Target, a nucleotidyltransferase family protein from Brevundimonas: MAATLTRPLLRDQALTRLRDLESRLRQMGIVSLFLFGSTARDEAGPDSDVDLFGDLDPERHFGFAYFGLSGEIGDLIGQKVDFMSRESLHPMLKDRIIASGVRVF

Starting antibody Fv, heavy and light variable domains: VH: QVQLQQPGADLVRPGVSVKLSCKASGYTFTFKSMNWVKQRPGQGLEWIGMIWRSGGNARLSQKFKDKATLTVDKSSSTAYMQLSSPTSEDSAVYYCARLNIILSILDYWGQGTLVTVSA VL: DIVLTQSPASLTVSLGQRATISCRASKSVLKNTNNLMEWYQQKPGQPPKLLIYRASRLESGIPARFSGSGSRTDFTLTINPVEADDVATYYCQQSSEAPATFGGGTKLEIK

Here is the predicted structure of the unmutated complex.
Amino acid sequence: MAATLTRPLLRDQALTRLRDLESRLRQMGIVSLFLFGSTARDEAGPDSDVDLFGDLDPERHFGFAYFGLSGEIGDLIGQKVDFMSRESLHPMLKDRIIASGVRVF
Amino acid sequence: QVQLQQPGADLVRPGVSVKLSCKASGYTFTFKSMNWVKQRPGQGLEWIGMIWRSGGNARLSQKFKDKATLTVDKSSSTAYMQLSSPTSEDSAVYYCARLNIILSILDYWGQGTLVTVSA
Amino acid sequence: DIVLTQSPASLTVSLGQRATISCRASKSVLKNTNNLMEWYQQKPGQPPKLLIYRASRLESGIPARFSGSGSRTDFTLTINPVEADDVATYYCQQSSEAPATFGGGTKLEIK
Repeated sequence: MAATLTRPLLRDQALTRLRDLESRLRQMGIVSLFLFGSTARDEAGPDSDVDLFGDLDPERHFGFAYFGLSGEIGDLIGQKVDFMSRESLHPMLKDRIIASGVRVF
Repeated sequence: QVQLQQPGADLVRPGVSVKLSCKASGYTFTFKSMNWVKQRPGQGLEWIGMIWRSGGNARLSQKFKDKATLTVDKSSSTAYMQLSSPTSEDSAVYYCARLNIILSILDYWGQGTLVTVSA
Repeated sequence: DIVLTQSPASLTVSLGQRATISCRASKSVLKNTNNLMEWYQQKPGQPPKLLIYRASRLESGIPARFSGSGSRTDFTLTINPVEADDVATYYCQQSSEAPATFGGGTKLEIK
């Protein structure tokens, strides 16, 4: 049974929310952002994460705090988010993910 | 003015789950997670895990993945850690600590809760 | 996991002397240009207190007689001169990757 409290976003809704937050996301050290996965294809189900990848400011070093970026972005857009840096994308999937990415900023 | 409020002690019977609290106050909107650290006498400090205030993104160290559950009540700014099936090895002081995400440091710590699991 | 090895386990110094505590990491903690190594002081019955972050940056309110140095895998906390208030256990902690890990501690005593 899918939860009915949070509805999945369409691609354009996700892009709009994320683009409205560009300056705030840049303050967090995110210098480029891309939407991919089921949300980018308008195939998101009720339990889908919003899949994001991006580049981080090389002068900003997250260390173990990197694993909290998903939660911070998710709080800002009201959806469960899975954020990965470009460098952390799985090597076997990296090229496909990058090719499928929709640029947010 | 930042405060992380923890109860000072909790006496726990073996096998009876316990839920420790950490109430945050005294700071305005910033990016932050709550971290939990265990300290047994003579054993030093062990990072248990972290949770963001949204409650949907928790990370536990492998050692604690089957022992601890982290939750958050956003409305009360309170983080919780539940210890399942406590044993005497879980007797320790448990600290909560705030993560400064920009500097990647634990900048504020609670006073700790002494958990004693009766033999 | 990154293992942090502190030495010595305990250290006894005279008032006014220099105390040197070392921390060696099993893997570099350098991220970009910053070494993500912290130093804490802990007195009995109290939580750890942050002294130094990013290997060498002094936390606000900490006396200048505390200093940190080192890079990549080898780090040092120096207390000079040692004062009576410095009797405590000192821990290094890396923040470069999860899980965050701590050194085993160094107990400082005054003779």

The target site comprises a loop from Pro58 to Phe62, a helical stretch between Gly63 and Asp75, and Glu87. Antibody residues are marked heavy or light and numbered sequentially along each chain; unmarked residues belong to the target.

Every structure and binding outcome here is a computed prediction, not a measurement. The starting antibody, which has no reliably predicted position on the target, serves as the current lead.

## Heavy 54, light 95 and 96

Should we expect heavy Ser54 to Gly, light Ser95 to Leu and light Ser96 to Phe to boost binding? No, a decline is predicted. Neither design settles into a dependable pose, so contacts cannot explain the difference.

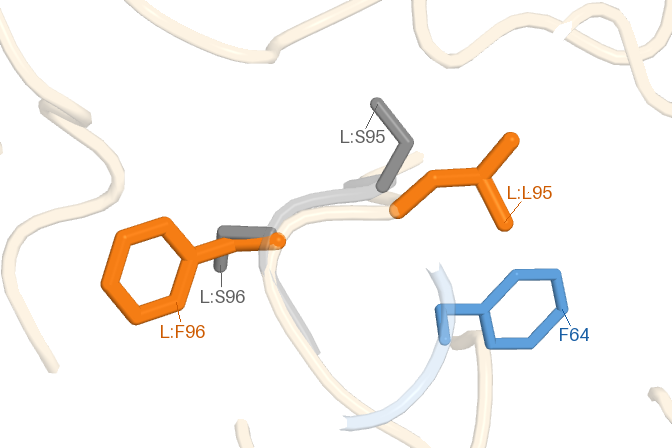
Light Ser95 to Leu and Ser96 to Phe near Phe64, with old side chains gray, new ones orange and target residues blue. Dashes in these pictures mark polar contacts in a single prediction; the text goes by what most predictions agree on, which may be fewer bonds.

## Heavy 59 and light 33

Does the design with heavy Arg59 to Leu and light Thr33 to Arg hold the target more tightly? Yes, by prediction, and it becomes the current lead. A pose emerges with heavy Leu59 against Phe67, while light Arg33 finds no consistent partner. Leucine plausibly suits an aromatic neighbor, though neither mutation is tested alone.

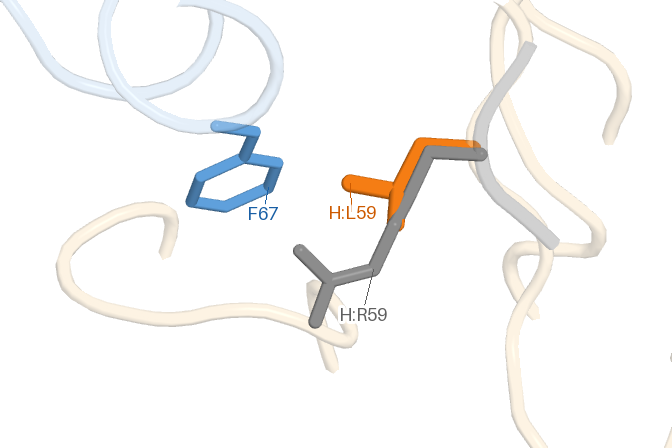
Heavy Arg59 to Leu beside Phe67.

## Light 34

Does light Asn34 to Gly improve, impair or maintain binding? It is predicted to maintain it, and the current lead stays. Either residue only grazes His61, suggesting that this side chain contributes little. Light Asn32 loses its backbone hydrogen bond to Glu87 and light Ala100 leaves Phe67, at no evident cost.

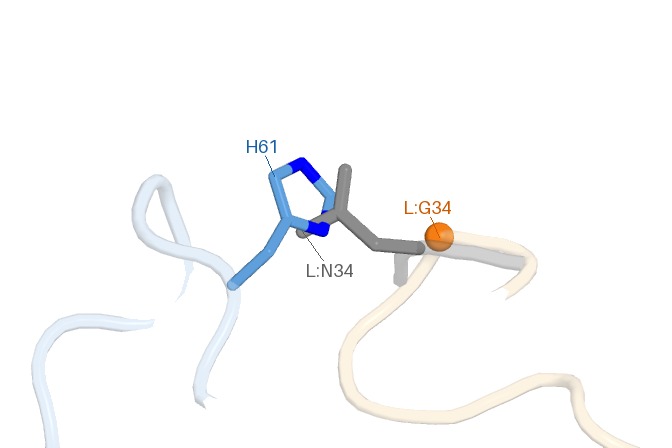
Light Asn34 to Gly beside His61.

## Heavy 31, 33 and 101

Should we expect a boost from heavy Phe31 to Trp, Ser33 to Tyr and Ile101 to Ala? Yes, one is predicted, and all three carry forward. Heavy Ser33 has no lasting contact, whereas tyrosine reaches Gly68 and Glu72 and hydrogen-bonds to the latter. That reach may explain the gain, although the mutations come together. Heavy 31 stays disengaged, heavy 101 gives up faint contacts with Arg60 and Ala65, and light Ala100 leaves Phe67.

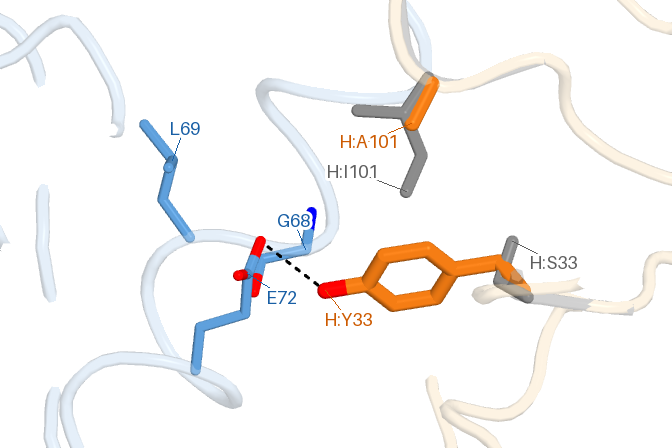
Heavy Ser33 to Tyr and Ile101 to Ala, with Gly68, Leu69 and Glu72.

## Light 36 and 98

Do light Leu36 to Lys and Ala98 to Lys tighten the grip? Seemingly not; the modelled grip stays similar, so neither is kept. Light 36 trades packing on Gly63 for a hydrogen bond to the Phe62 backbone, while still resting on Phe62. Light 98 lies against Phe67 either way. The gains and losses may simply balance.

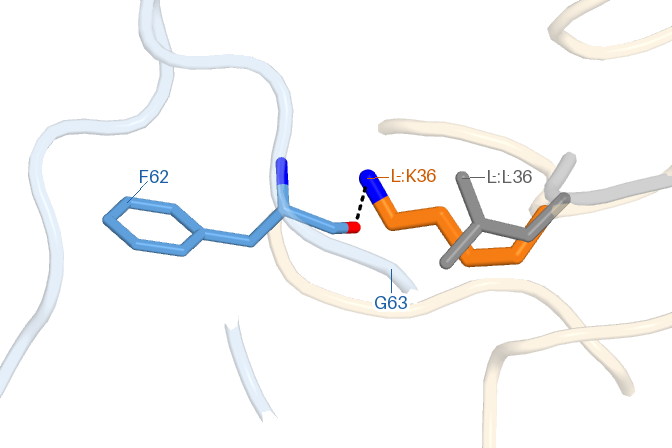
Light Leu36 to Lys beside Phe62 and Gly63.

## Heavy 104, light 34, 54 and 96

How does binding fare with heavy Ser104 to Leu, plus light Asn34 to Gln, Arg54 to Tyr and Ser96 to Leu? It is predicted to be severely impaired, with no reliable pose left. In the current lead, heavy Ser104 hydrogen-bonds to the backbone of Gly63, Phe64 and Ala65, which a leucine side chain cannot do. Light Arg54 packs against and hydrogen-bonds to His61, while light 34 and 96 hardly meet the target. Heavy 104 and light 54 are therefore the likelier culprits.

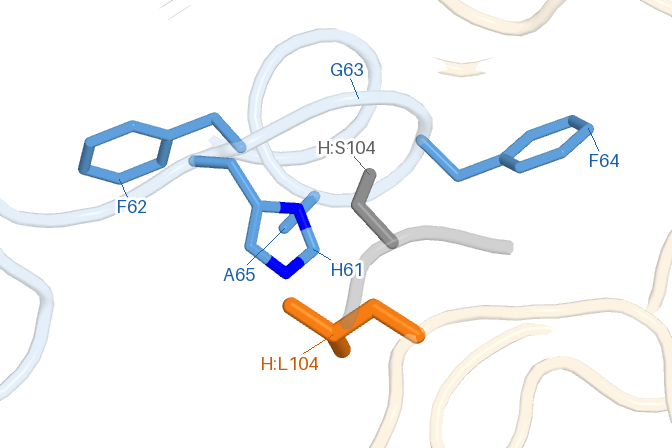
Heavy Ser104 to Leu, with the target stretch from His61 to Ala65.

## Heavy 104

Should we expect heavy Ser104 to Asp to boost binding? Yes, a boost is predicted, making this the current lead. Aspartate keeps the backbone hydrogen bonds and adds packing on His61, Gly63 and Phe64. A helix begins here, and its exposed backbone NH groups and partial positive charge probably favor a carboxylate. This mutation is made alone, so the gain belongs to it.

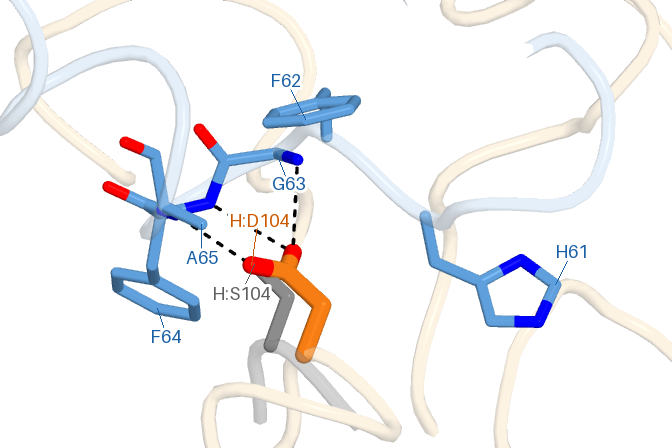
Heavy Ser104 to Asp, with the target stretch from His61 to Ala65.

## Heavy 102, light 36, 54 and 100

Is the hold tighter with heavy Ile102 to Tyr, plus light Leu36 to Gln, Arg54 to Asn and Ala100 to Trp? No, the predicted hold is far looser and the pose becomes uncertain. Light Ala100 sits against Phe64 in the current lead, where tryptophan may not fit, and asparagine at light 54 may fall short of His61. Heavy 102 and light 36 have only marginal contacts to lose. No single cause can be isolated.

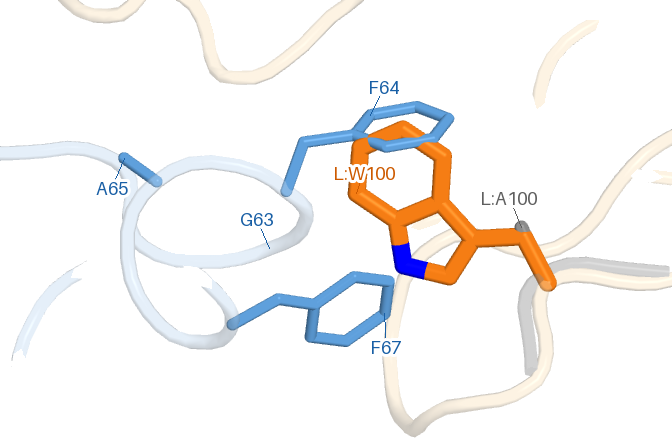
Light Ala100 to Trp, overlaid on the earlier pose with Gly63, Phe64, Ala65 and Phe67.

## Light 95

Does light Ser95 to Gly improve, impair or maintain binding? It is predicted to impair it, so serine stays. Serine fits against Gly63 and Phe64, whereas glycine merely brushes them and Phe67. Heavy Asn35 gains contact with Phe64, but apparently this does not repay the looser fit.

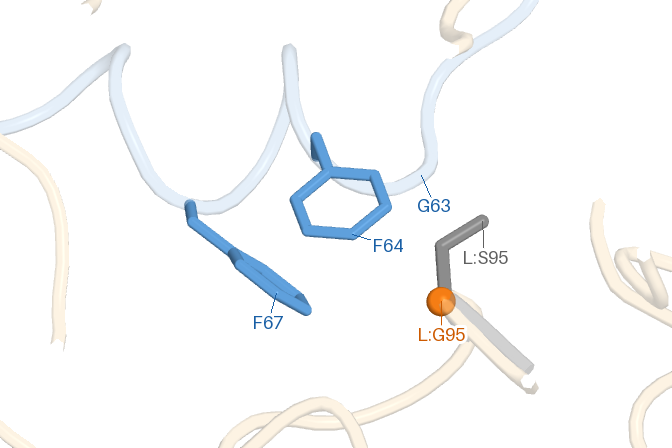
Light Ser95 to Gly, with Gly63, Phe64 and Phe67.

## Heavy 32 and 57, light 32 and 36

Should we expect a boost from heavy Lys32 to Arg and Asn57 to Pro, with light Asn32 to Gly and Leu36 to Tyr? Yes, one is predicted, and this becomes the current lead. Heavy 32 keeps its salt bridge to Glu72, and light 32 its backbone bond to Glu87. Heavy 57 exchanges hydrogen bonds to Asp75 and the Gly71 backbone for packing on both. Light 36 goes from skimming Phe62 and Gly63 to packing on them and hydrogen-bonding to the Phe62 backbone.

Elsewhere, light Arg33 forms a salt bridge with Glu59, heavy Asn35 meets Phe64, light Lys31 moves from Tyr66 to the Phe62 backbone, and heavy Trp52 loses its packing on Asp75. A closer fit along the target loop may underlie the gain, which belongs to the set as a whole.

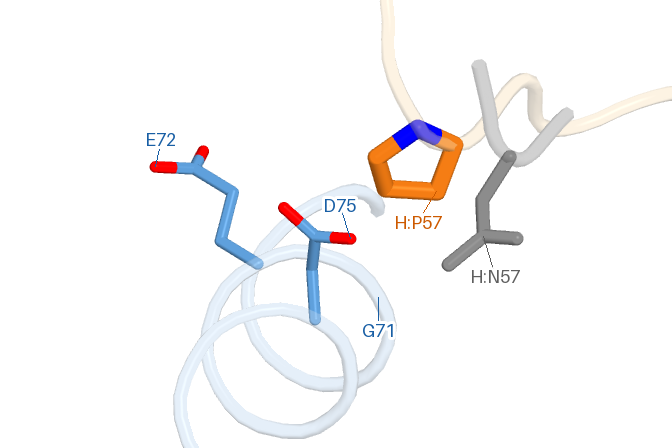
Heavy Asn57 to Pro, with Gly71, Glu72 and Asp75.

## Heavy 32 and 50, light 33 and 97

Do heavy Arg32 to Leu and Met50 to Trp, with light Arg33 to Lys and Glu97 to Tyr, tighten the grip? No, the modelled grip loosens greatly. The salt bridges from heavy 32 to Glu72 and from light 33 to Glu59 both vanish, a plausible cause. Heavy Trp50 adds Gly68 to methionine's contacts with Phe64 and Phe67, but its bulk may disturb the fit: heavy Asn35 leaves Phe64, heavy Pro57 leaves Gly71 and light Ser95 leaves Gly63. Light 97 remains peripheral.

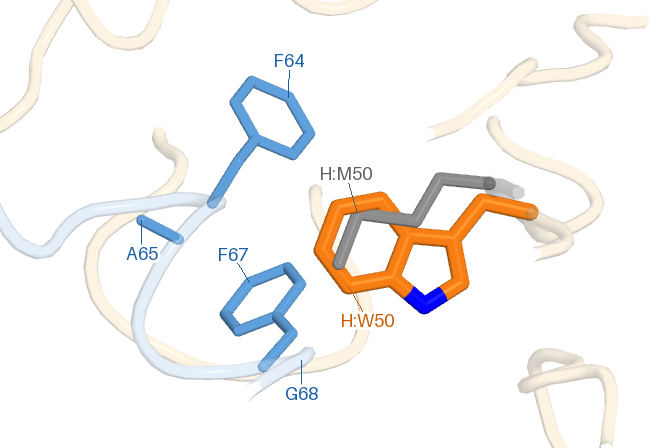
Heavy Met50 to Trp, with Phe64, Ala65, Phe67 and Gly68.

## Heavy 32, 52 and 104, light 31

What happens to binding with heavy Arg32 to His, Trp52 to Asp and Asp104 to Gly, plus light Lys31 to Ser? It is predicted to fall sharply, and no trustworthy pose remains. Glycine has no side chain to cap the target helix, and histidine, usually neutral, is a poor salt-bridge partner for Glu72. Heavy Asp52 could repel that glutamate, and light Ser31 may not reach the Phe62 backbone. Any of these could contribute.

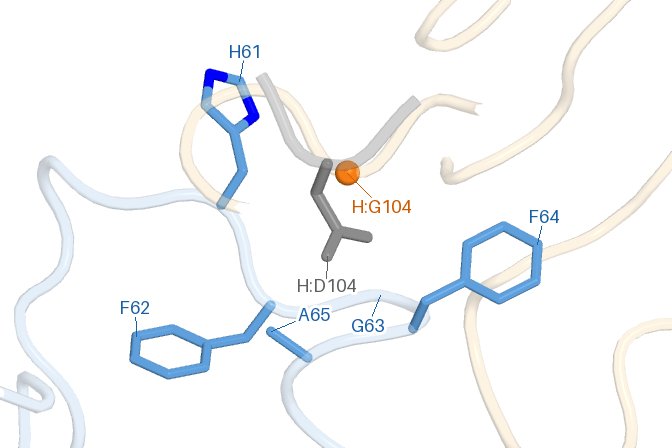
Heavy Asp104 to Gly, overlaid on the earlier pose with the target stretch from His61 to Ala65.

## Heavy 33

Should we expect heavy Tyr33 to Trp to boost binding? No, a decline is predicted. Tryptophan rests on Gly68 but loses the hydrogen bond to Glu72, and heavy Asn35 slips off Phe64. Since serine also misses Glu72, this position seems to need a hydroxyl with tyrosine's reach.

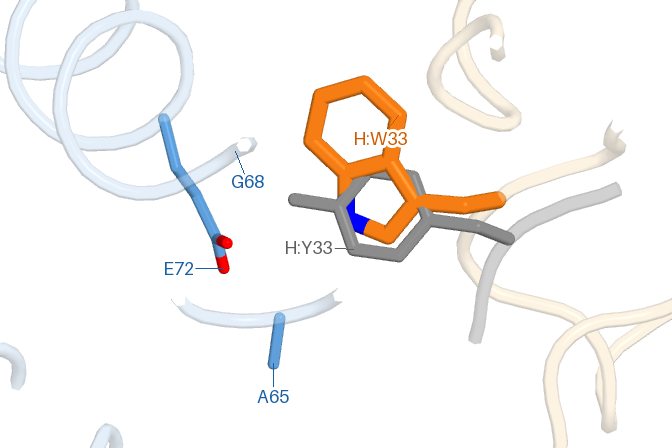
Heavy Tyr33 to Trp, with Ala65, Gly68 and Glu72.

## Heavy 106

Does the heavy Leu106 to Phe design hold on more tightly? No, its predicted hold is far weaker, with no settled pose. Leucine packs against Phe64, which several other antibody side chains surround. A larger, rigid ring probably overfills that space.

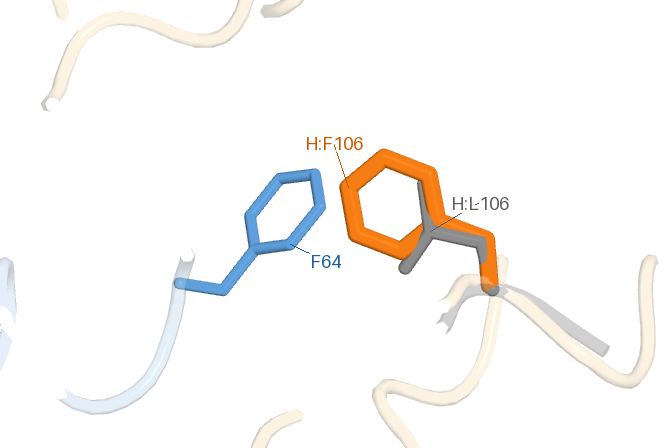
Heavy Leu106 to Phe, overlaid on the earlier pose with Phe64.

## Heavy 32 and light 36

Do heavy Arg32 to His and light Tyr36 to Leu improve, impair or maintain binding? They are predicted to impair it greatly. Histidine loses the Glu72 salt bridge, while leucine loses the Phe62 backbone bond and only skims Phe62 and Gly63. Heavy Asn35 also leaves Phe64, though light Lys31 regains Tyr66. Both lost polar contacts may matter, but their shares cannot be separated.

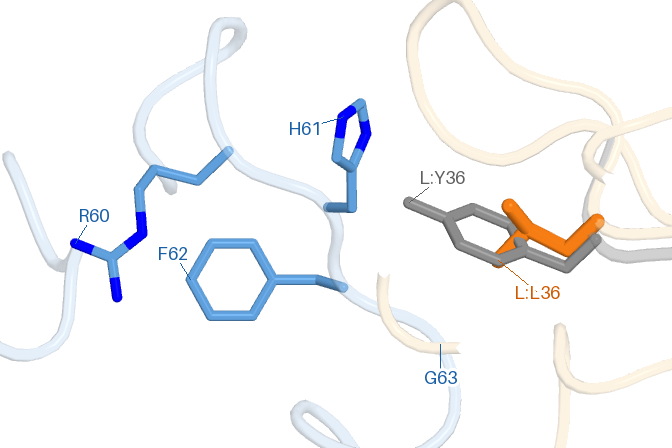
Light Tyr36 to Leu, with Arg60, His61, Phe62 and Gly63.

## What the target wants

The best design overall is the current lead: VH: QVQLQQPGADLVRPGVSVKLSCKASGYTFTWRYMNWVKQRPGQGLEWIGMIWRSGGPALLSQKFKDKATLTVDKSSSTAYMQLSSPTSEDSAVYYCARLNAILDILDYWGQGTLVTVSA VL: DIVLTQSPASLTVSLGQRATISCRASKSVLKGRNNYMEWYQQKPGQPPKLLIYRASRLESGIPARFSGSGSRTDFTLTINPVEADDVATYYCQQSSEAPATFGGGTKLEIK

It carries heavy Trp31, Arg32, Tyr33, Pro57, Leu59, Ala101 and Asp104, with light Gly32, Arg33 and Tyr36. Its modelled interface is confident, and its predicted binding is far better than the start's.

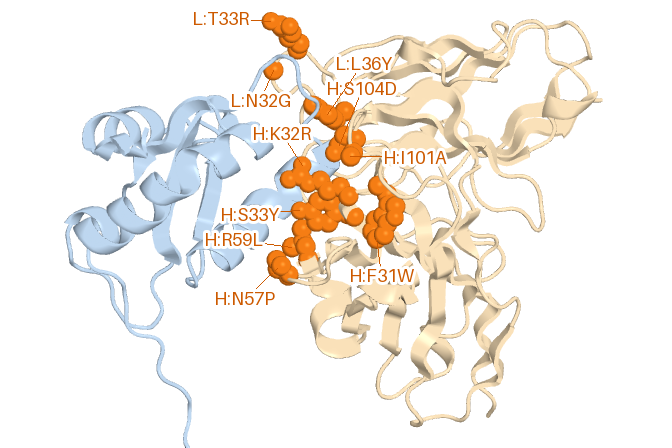
The final complex, with the target pale blue, the antibody pale orange and side chains that differ from the start as orange spheres.

The predictions favor a snug, largely hydrophobic cradle for Phe64 and Phe67, built around heavy Trp47, Met50, Leu59, Leu99 and Leu106, with small residues at light 95 and 100. Beside it, they favor aspartate at heavy 104 to cap the helix beginning at Gly63.

Around this center, they favor polar side chains with enough reach. Heavy Tyr33 and a positive charge at heavy 32 engage Glu72, while light Arg33, Arg54 and Tyr36 meet Glu59, His61 and the Phe62 backbone, respectively. These preferences at heavy 32 and the light positions are less certain, because they rest on combined mutations.

Single mutations argue against phenylalanine at heavy 106, tryptophan at heavy 33 and glycine at light 95. Combined ones also caution against crowding Phe64, removing the helix cap or giving up the salt bridges.